# Swap by swap: a nanobody against a Dam-replacing protein HTH domain

The target was the Dam-replacing protein HTH domain-containing protein from Verrucomicrobiota.

Target sequence: MTHAEKIIISFLSKNPKAWFSKKEIARHAVRREEYEQNPRWADIPLRALVGRGIVEVDERGLYRLNPNAQIFE

Starting nanobody, numbered sequentially rather than by an antibody scheme: QVQLVESGGGLVQSGDSLRLSCTASGRSSSNDFMGWYRQAPGKRRELVADIFAGGFINYADSVKGRFTISRDNTKDTVYLQMNSLKPEDTAVYYCNAFVYDDNRDYWGKGTQVTVSS

Structure prediction before any mutation:
Amino acid sequence: MTHAEKIIISFLSKNPKAWFSKKEIARHAVRREEYEQNPRWADIPLRALVGRGIVEVDERGLYRLNPNAQIFE
Amino acid sequence: QVQLVESGGGLVQSGDSLRLSCTASGRSSSNDFMGWYRQAPGKRRELVADIFAGGFINYADSVKGRFTISRDNTKDTVYLQMNSLKPEDTAVYYCNAFVYDDNRDYWGKGTQVTVSS
Repeated sequence: MTHAEKIIISFLSKNPKAWFSKKEIARHAVRREEYEQNPRWADIPLRALVGRGIVEVDERGLYRLNPNAQIFE
Repeated sequence: QVQLVESGGGLVQSGDSLRLSCTASGRSSSNDFMGWYRQAPGKRRELVADIFAGGFINYADSVKGRFTISRDNTKDTVYLQMNSLKPEDTAVYYCNAFVYDDNRDYWGKGTQVTVSS
């Protein structure tokens, strides 16, 4: 599991029932300076986490931690 | 600042089991991930296993089915049960904790695991 993936999981776990846009995750899961250096940093790790069933995305394009997810990799 | 203390390493024979423990102490912040990395001489440090506070677990392919990671969040302790040990598992095993609020990883000093043939 990559460092970026750990950041996203940790961020979403603070509000496990809330839904966040990709931009909200990218802007708020790291410090402003880190976001500004790479504003699209969450794109690849979010896709990976959704593909593994750890994060779910709804029809609005919003993300949350999958409440039924288990990681065995 | 988080301090990690490992225990349980040693010298064993091929096929034996060992159980490693690592306890986090220091500030009372949540350790979001805890886990184990290992480094053999002349090799890069590699992930062995990690576990999220919410129960997500990740293993390296080389240890799947032989090693089991578990976590006691009330004691800030992570365990690694290592079964069916092989000489290839010989390494220094480092405890790791990722703390989201600090945006950093913390590392133990490591414990030697040596598996003789």

The structures and the effect of every swap were inferred from computed predictions, not measured.

## p.Phe98Met and p.Tyr100Leu

With these two CDR3 swaps, affinity was predicted to decrease. Both removed aromatic rings, but neither this mutant nor the starting design docked reliably, so contacts offered no explanation. The starting design remained the reference, the best design so far.

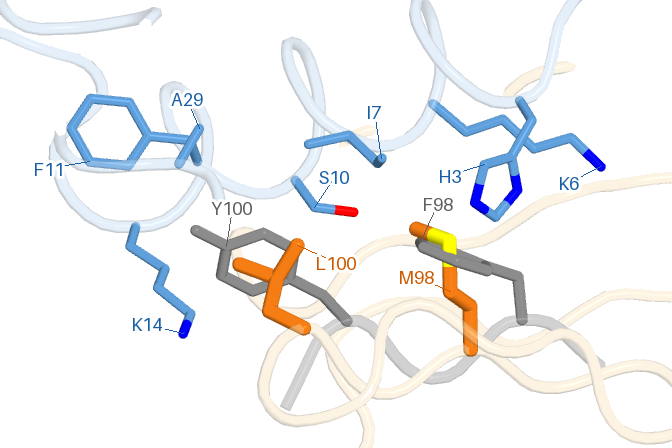
Swaps p.Phe98Met and p.Tyr100Leu, with old side chains gray, new ones orange, and target residues including His3, Lys6, Ile7 and Phe11 blue. Each close-up shows one of several predicted models, with close polar atoms joined by dashes; the description keeps to bonds found in a majority of the models.

## p.Phe98Trp, p.Tyr100Val and p.Asp101Ser

The affinity prediction for this trio was a decline from the reference. It enlarged one CDR3 ring, removed another and dropped a charge, again without a trustworthy complex to interpret.

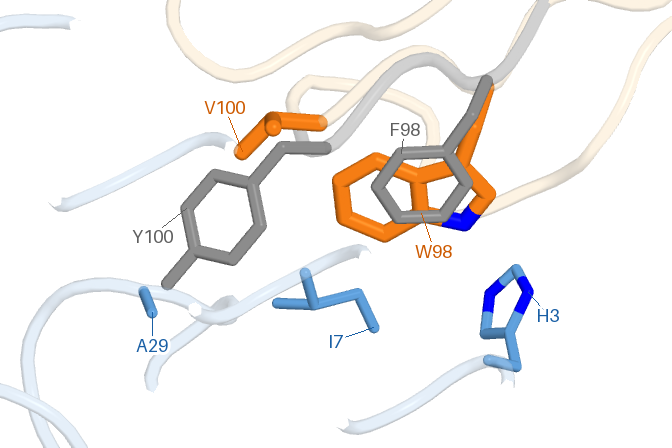
Swaps p.Phe98Trp and p.Tyr100Val near target His3, Ile7 and Ala29, with the old binder laid onto the new pose.

## p.Phe56Leu

Predicted binding, given p.Phe56Leu, rose. The binder now settled into a definite pose, with Leu56 in CDR2 against target Ile54. A smaller, branched hydrophobic side chain may have fitted this nonpolar patch more easily than a rigid ring. This mutant became the reference.

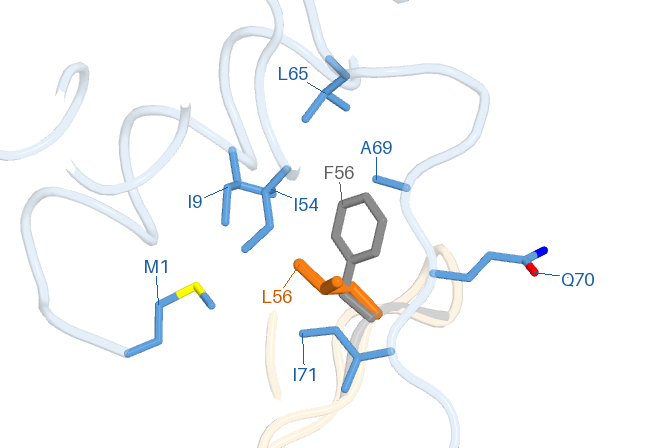
Swap p.Phe56Leu among target Ile9, Ile54, Leu65 and Ile71.

## p.Ser29Phe, p.Asn58Val and p.Asn103Gln

Following these three swaps, the complex showed improved predicted binding. Binder Asn103 had hydrogen-bonded to target Glu34; the longer Gln103 lay against target Ile7 and Val30 and bonded to the backbone of Ala29. Binder position 58 exchanged a hydrogen bond to target Arg52 for light contact with Met1 and Ile71, while position 29 made no lasting contact either way.

Elsewhere, binder Asn31 engaged target Ser10, and binder Asp32 lost its salt bridge to target Lys14. No swap could be credited alone, and all three entered the reference.

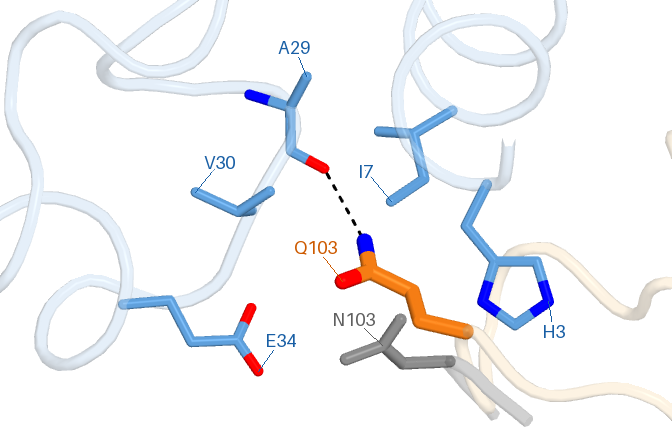
Swap p.Asn103Gln beside target Ile7, Ala29, Val30 and Glu34.

## p.Ala53Ser

With p.Ala53Ser, affinity was expected to decrease. Neither residue held a contact with the target. Binder Asn31 lost a backbone hydrogen bond to target Ser10, but the contacts did not reveal why an added hydroxyl mattered.

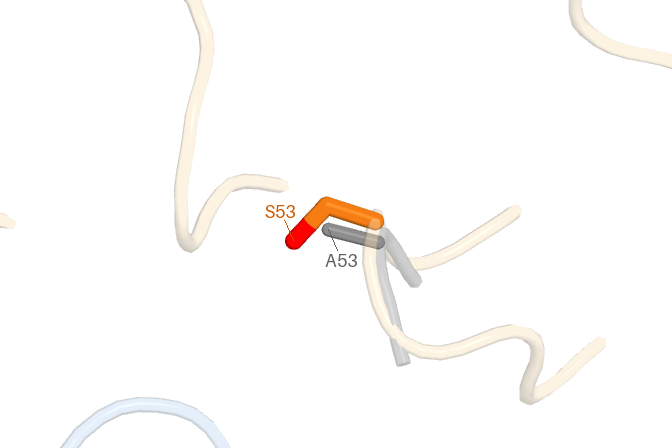
Swap p.Ala53Ser, with no target residue near enough to draw.

## p.Phe52Trp

For p.Phe52Trp, computed affinity declined from the reference. Phe52 had rested on target Ile9, Ser10 and Ser13. Tryptophan left Ser10 and reached target Leu65, while binder Asn31 lost touch with target Lys14. The larger ring perhaps sat less comfortably along this helix.

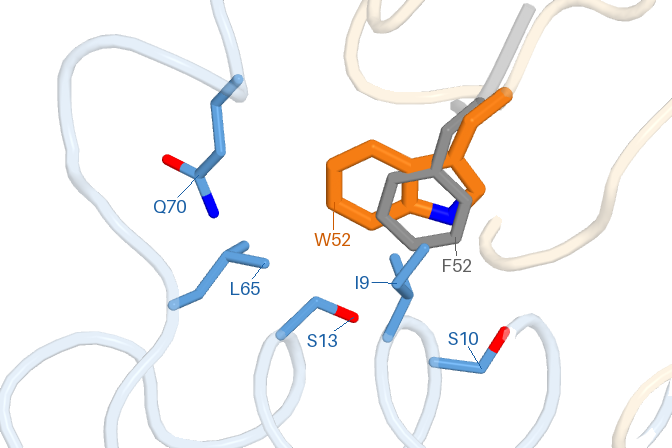
Swap p.Phe52Trp with target Ile9, Ser10, Ser13 and Leu65.

## p.Val58Ile, p.Asn96Lys and p.Asp105Gln

Modelled binding, given these swaps, dropped sharply, and no dependable pose remained. Binder Val58 had grazed target Met1 and Ile71, Asn96 had brushed target Lys6, and Asp105 had hydrogen-bonded to target His3. Adding a positive charge near Lys6 while removing a negative one plausibly hurt, although neither change was isolated.

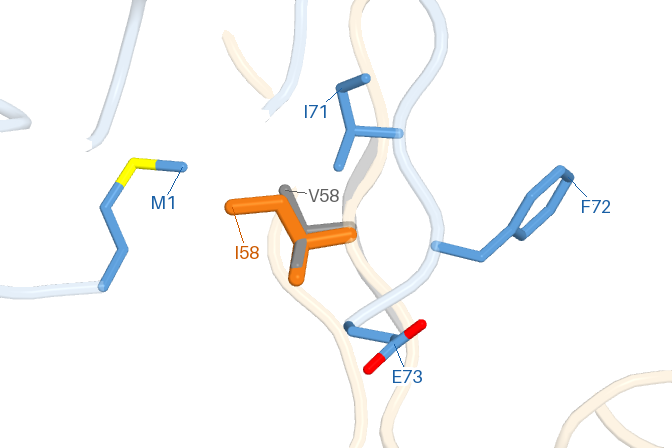
Swap p.Val58Ile laid onto the earlier pose, near target Met1, Ile71, Phe72 and Glu73.

## p.Asn96Tyr

Following p.Asn96Tyr, predicted binding was severely impaired. The small amide had just reached target Lys6, and with tyrosine the binder could no longer be placed reliably. There was probably too little room for a ring.

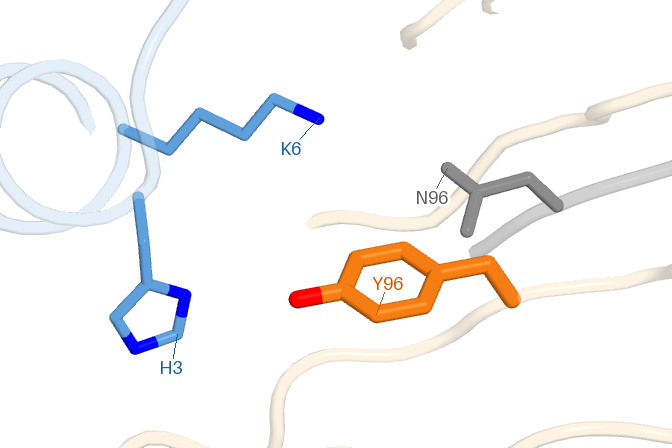
Swap p.Asn96Tyr beside target His3 and Lys6.

## p.Asn31Asp, p.Tyr59Phe and p.Tyr100Trp

With this combination, affinity was predicted to decrease. Binder Asn31 had hydrogen-bonded to target Ser10 and Ser13, whereas Asp31 disengaged. Phe59 lost tyrosine's light contact with the target's tail, Ile71 to Glu73. Trp100 still covered target Ile7, Ser10, Phe11 and Lys14, but lacked tyrosine's hydrogen bond to the Ala29 backbone. New bonds from binder Tyr37 to target Met1 and Lys6 apparently did not compensate.

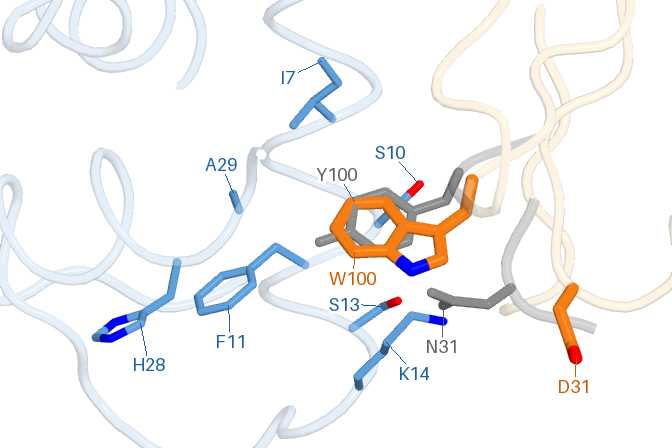
Swaps p.Asn31Asp and p.Tyr100Trp with target Ser10, Phe11, Ser13, Lys14 and Ala29.

## p.Asp50Asn and p.Tyr59Phe

The affinity forecast for this pair was a steep decline. Binder Asp50 had formed a salt bridge with target Lys6; neutral Asn50 only skimmed that lysine and Met1. Phe59 stayed loosely against the target's tail. Binder Asp105 left target His3 and paired with Lys6. The missing charge at position 50 seemed the likelier cause, though it was not tested alone.

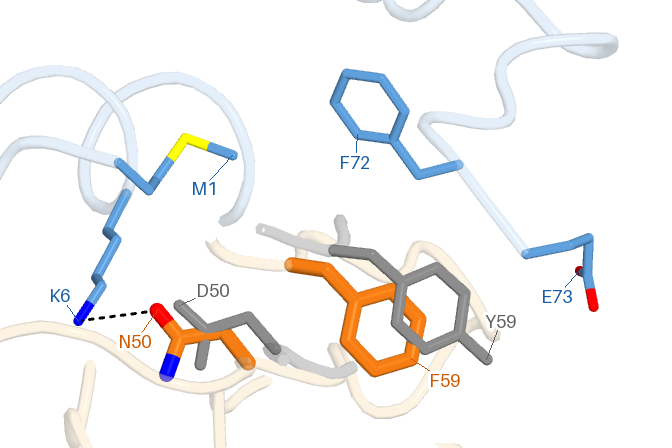
Swaps p.Asp50Asn and p.Tyr59Phe with target Met1, Lys6, Phe72 and Glu73.

## p.Phe52Asn

Predicted binding, given p.Phe52Asn, stayed about level, and the reference was kept. The ring's packing gave way to faint contact with target Ile9 and Ser13, and binder Asn31 released target Ser10. New hydrogen bonds, from binder Tyr37 to target Lys6 and from the binder's Gly54 backbone to target Gln70, may have offset the losses.

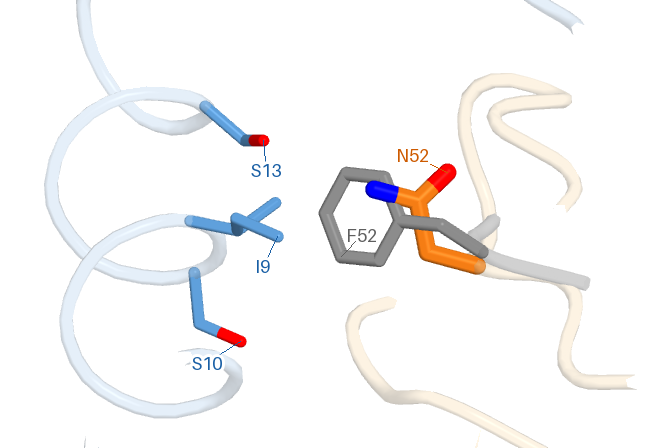
Swap p.Phe52Asn facing target Ile9, Ser10 and Ser13.

## p.Phe33Ile

Following p.Phe33Ile, the complex showed greatly impaired predicted binding. Phe33 in CDR1 had spanned target Met1, Lys6 and Ile9, but isoleucine reached only Lys6. Hydrophobicity alone seemed insufficient: the broad ring was probably needed to cover these side chains together.

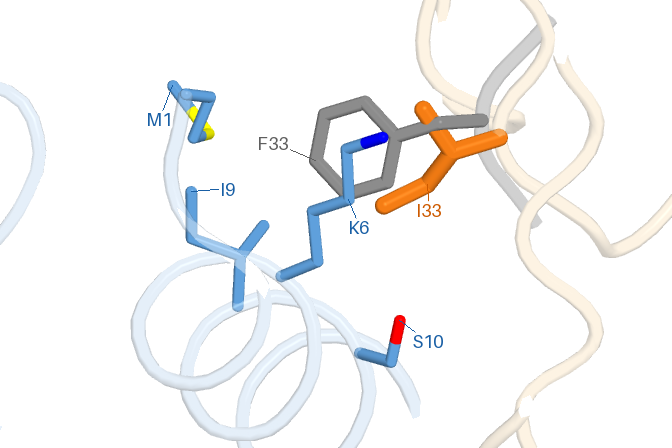
Swap p.Phe33Ile among target Met1, Lys6, Ile9 and Ser10.

## p.Leu56Phe, p.Tyr59Lys and p.Asp101Tyr

With these swaps, affinity was expected to decrease greatly. Restored Phe56 kept target Ile54 but traded Ile71 for Ile9. Lys59 touched only Glu73 of the target's tail. Tyr101 kept aspartate's glancing contact with target Arg31 and lost that with Lys14. The result agreed with the earlier preference for Leu56, though the other swaps could have contributed.

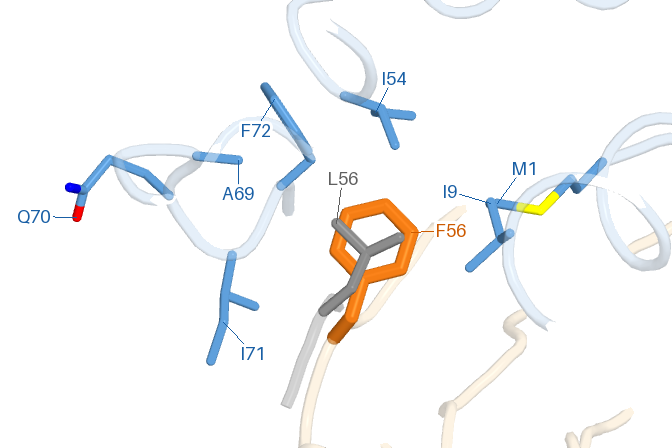
Swap p.Leu56Phe near target Ile9, Ile54 and Ile71.

## p.Phe52Ile and p.Phe98Pro

Computed affinity for this pair fell far below the reference, and the pose became uncertain. Binder Phe98 had lain across target His3, Lys6 and Ile7, with Phe52 farther along the same helix. Because position 52 had tolerated asparagine, suspicion fell on proline, which removes both the aromatic surface and a backbone hydrogen-bond donor.

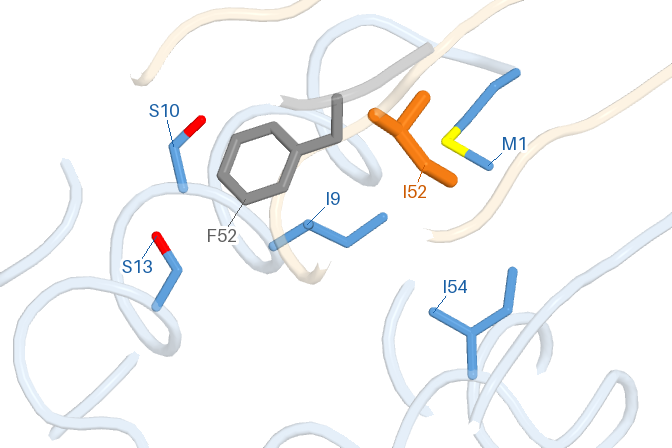
Swap p.Phe52Ile laid onto the earlier pose, near target Ile9, Ser10 and Ser13.

## p.Tyr59Arg, p.Tyr100His and p.Gln103Met

Modelled binding, given this trio, dropped. Arg59 replaced light contact with a salt bridge to target Glu73 and a backbone bond to Phe72. However, the smaller His100 lost target Phe11 and Lys14, and Met103 lacked glutamine's bond to the target's Ala29 backbone. Binder Asn31 also left target Ser10. These losses appeared to outweigh the gains at the tail.

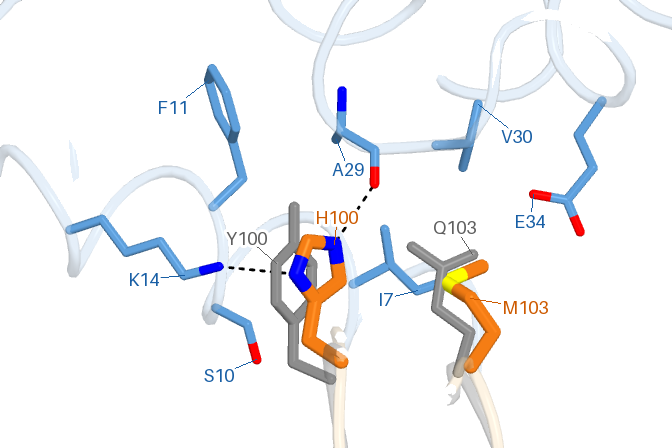
Swaps p.Tyr100His and p.Gln103Met with target Ile7, Phe11, Lys14, Ala29 and Val30.

## p.Phe33Arg, p.Tyr59Phe and p.Phe98Leu

Following these swaps, predicted binding was heavily impaired, leaving no credible docking. Binder Phe33 and Phe98 had both pressed against target Lys6, while Tyr59 had only brushed the tail. Losing both rings and introducing a positive charge near that lysine was a plausible explanation.

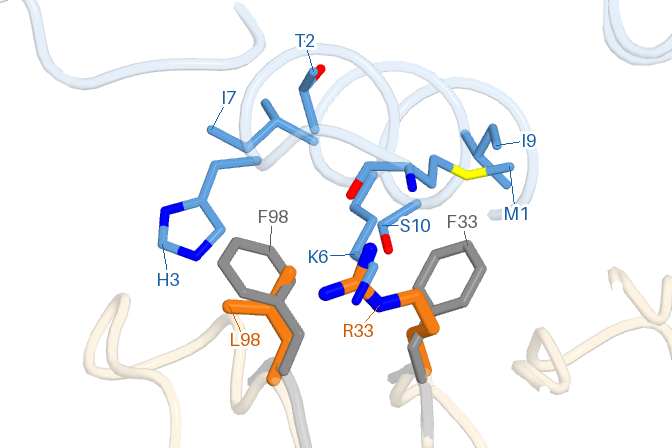
Swaps p.Phe33Arg and p.Phe98Leu laid onto the earlier pose, near target Met1, His3, Lys6, Ile7 and Ile9.

## p.Ser28Thr and p.Val99Tyr

With these two swaps, affinity was predicted to increase. Neither position held a target contact before or after, so any benefit was presumably indirect, perhaps through loop shape. Binder Tyr37 and Asp50 gained hydrogen bonds to the backbone of target Met1, and binder Val58 settled against that residue. Binder Asn31 lost its bonds to target Ser10, suggesting that they were dispensable. This mutant became the reference.

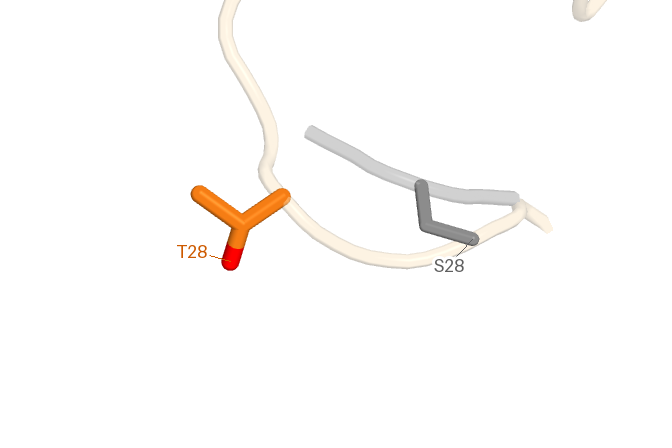
Swap p.Ser28Thr, with the old binder laid onto the new pose and no target residue near enough to draw.

## p.Asn96Tyr on the updated reference

The affinity prediction for p.Asn96Tyr was again a steep decline. Asn96 had by now formed a hydrogen bond to target Lys6, and tyrosine left the binder without a reliable pose. The same result in two backgrounds strengthened the case for a cramped, polar site.

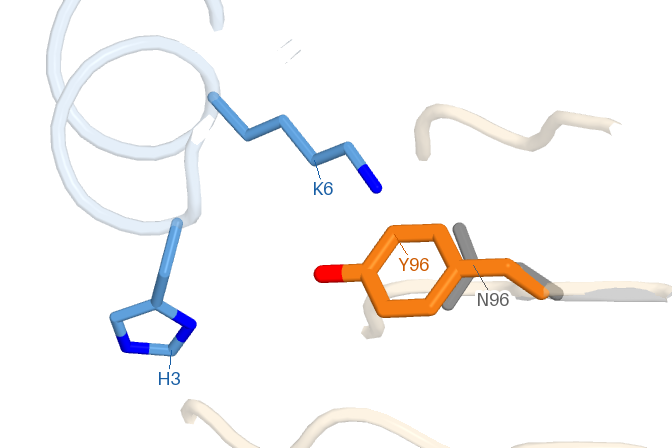
Swap p.Asn96Tyr laid onto the earlier pose, beside target His3 and Lys6.

## What the predictions favored

The best design carried p.Ser28Thr, p.Ser29Phe, p.Phe56Leu, p.Asn58Val, p.Val99Tyr and p.Asn103Gln. It was predicted to bind far better than the start, with a confidently modelled interface.

Final sequence: QVQLVESGGGLVQSGDSLRLSCTASGRTFSNDFMGWYRQAPGKRRELVADIFAGGLIVYADSVKGRFTISRDNTKDTVYLQMNSLKPEDTAVYYCNAFYYDDQRDYWGKGTQVTVSS

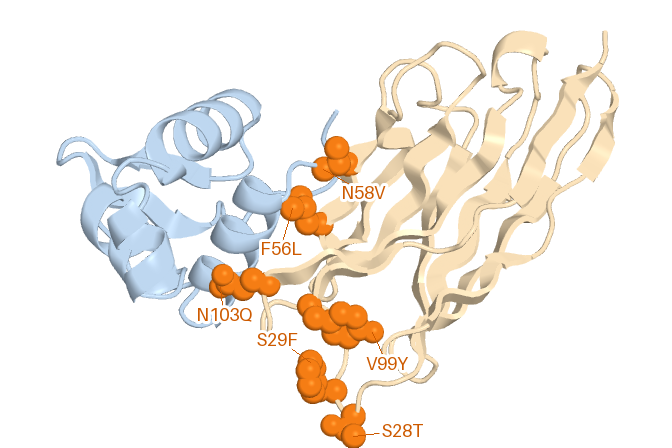
The whole final complex, with the target pale blue, the binder pale orange and side chains that differ from the start as orange spheres.

The predictions favored a binder that surrounded target Lys6. Binder Asp50 and Asp105 supplied negative charge, Asn96 a compact hydrogen-bonding amide, and Phe33 and Phe98 broad aromatic faces. Farther along the helix, binder Tyr100 and Gln103 combined packing on target Ile7 with hydrogen bonds to the backbone of target Ala29.

In CDR2, they preferred leucine to phenylalanine at position 56, against the hydrophobic patch around target Ile54. The backbones of binder Ile57 and Tyr59 paired with the target's tail, and binder Lys64 formed a salt bridge with target Glu73.

The changes to avoid were extra bulk at binder positions 52 and 96 and loss of the ring at 33. Combined swaps argued, less directly, against adding positive charge or removing negative charge near target Lys6, and against replacing binder Phe98 or Tyr100.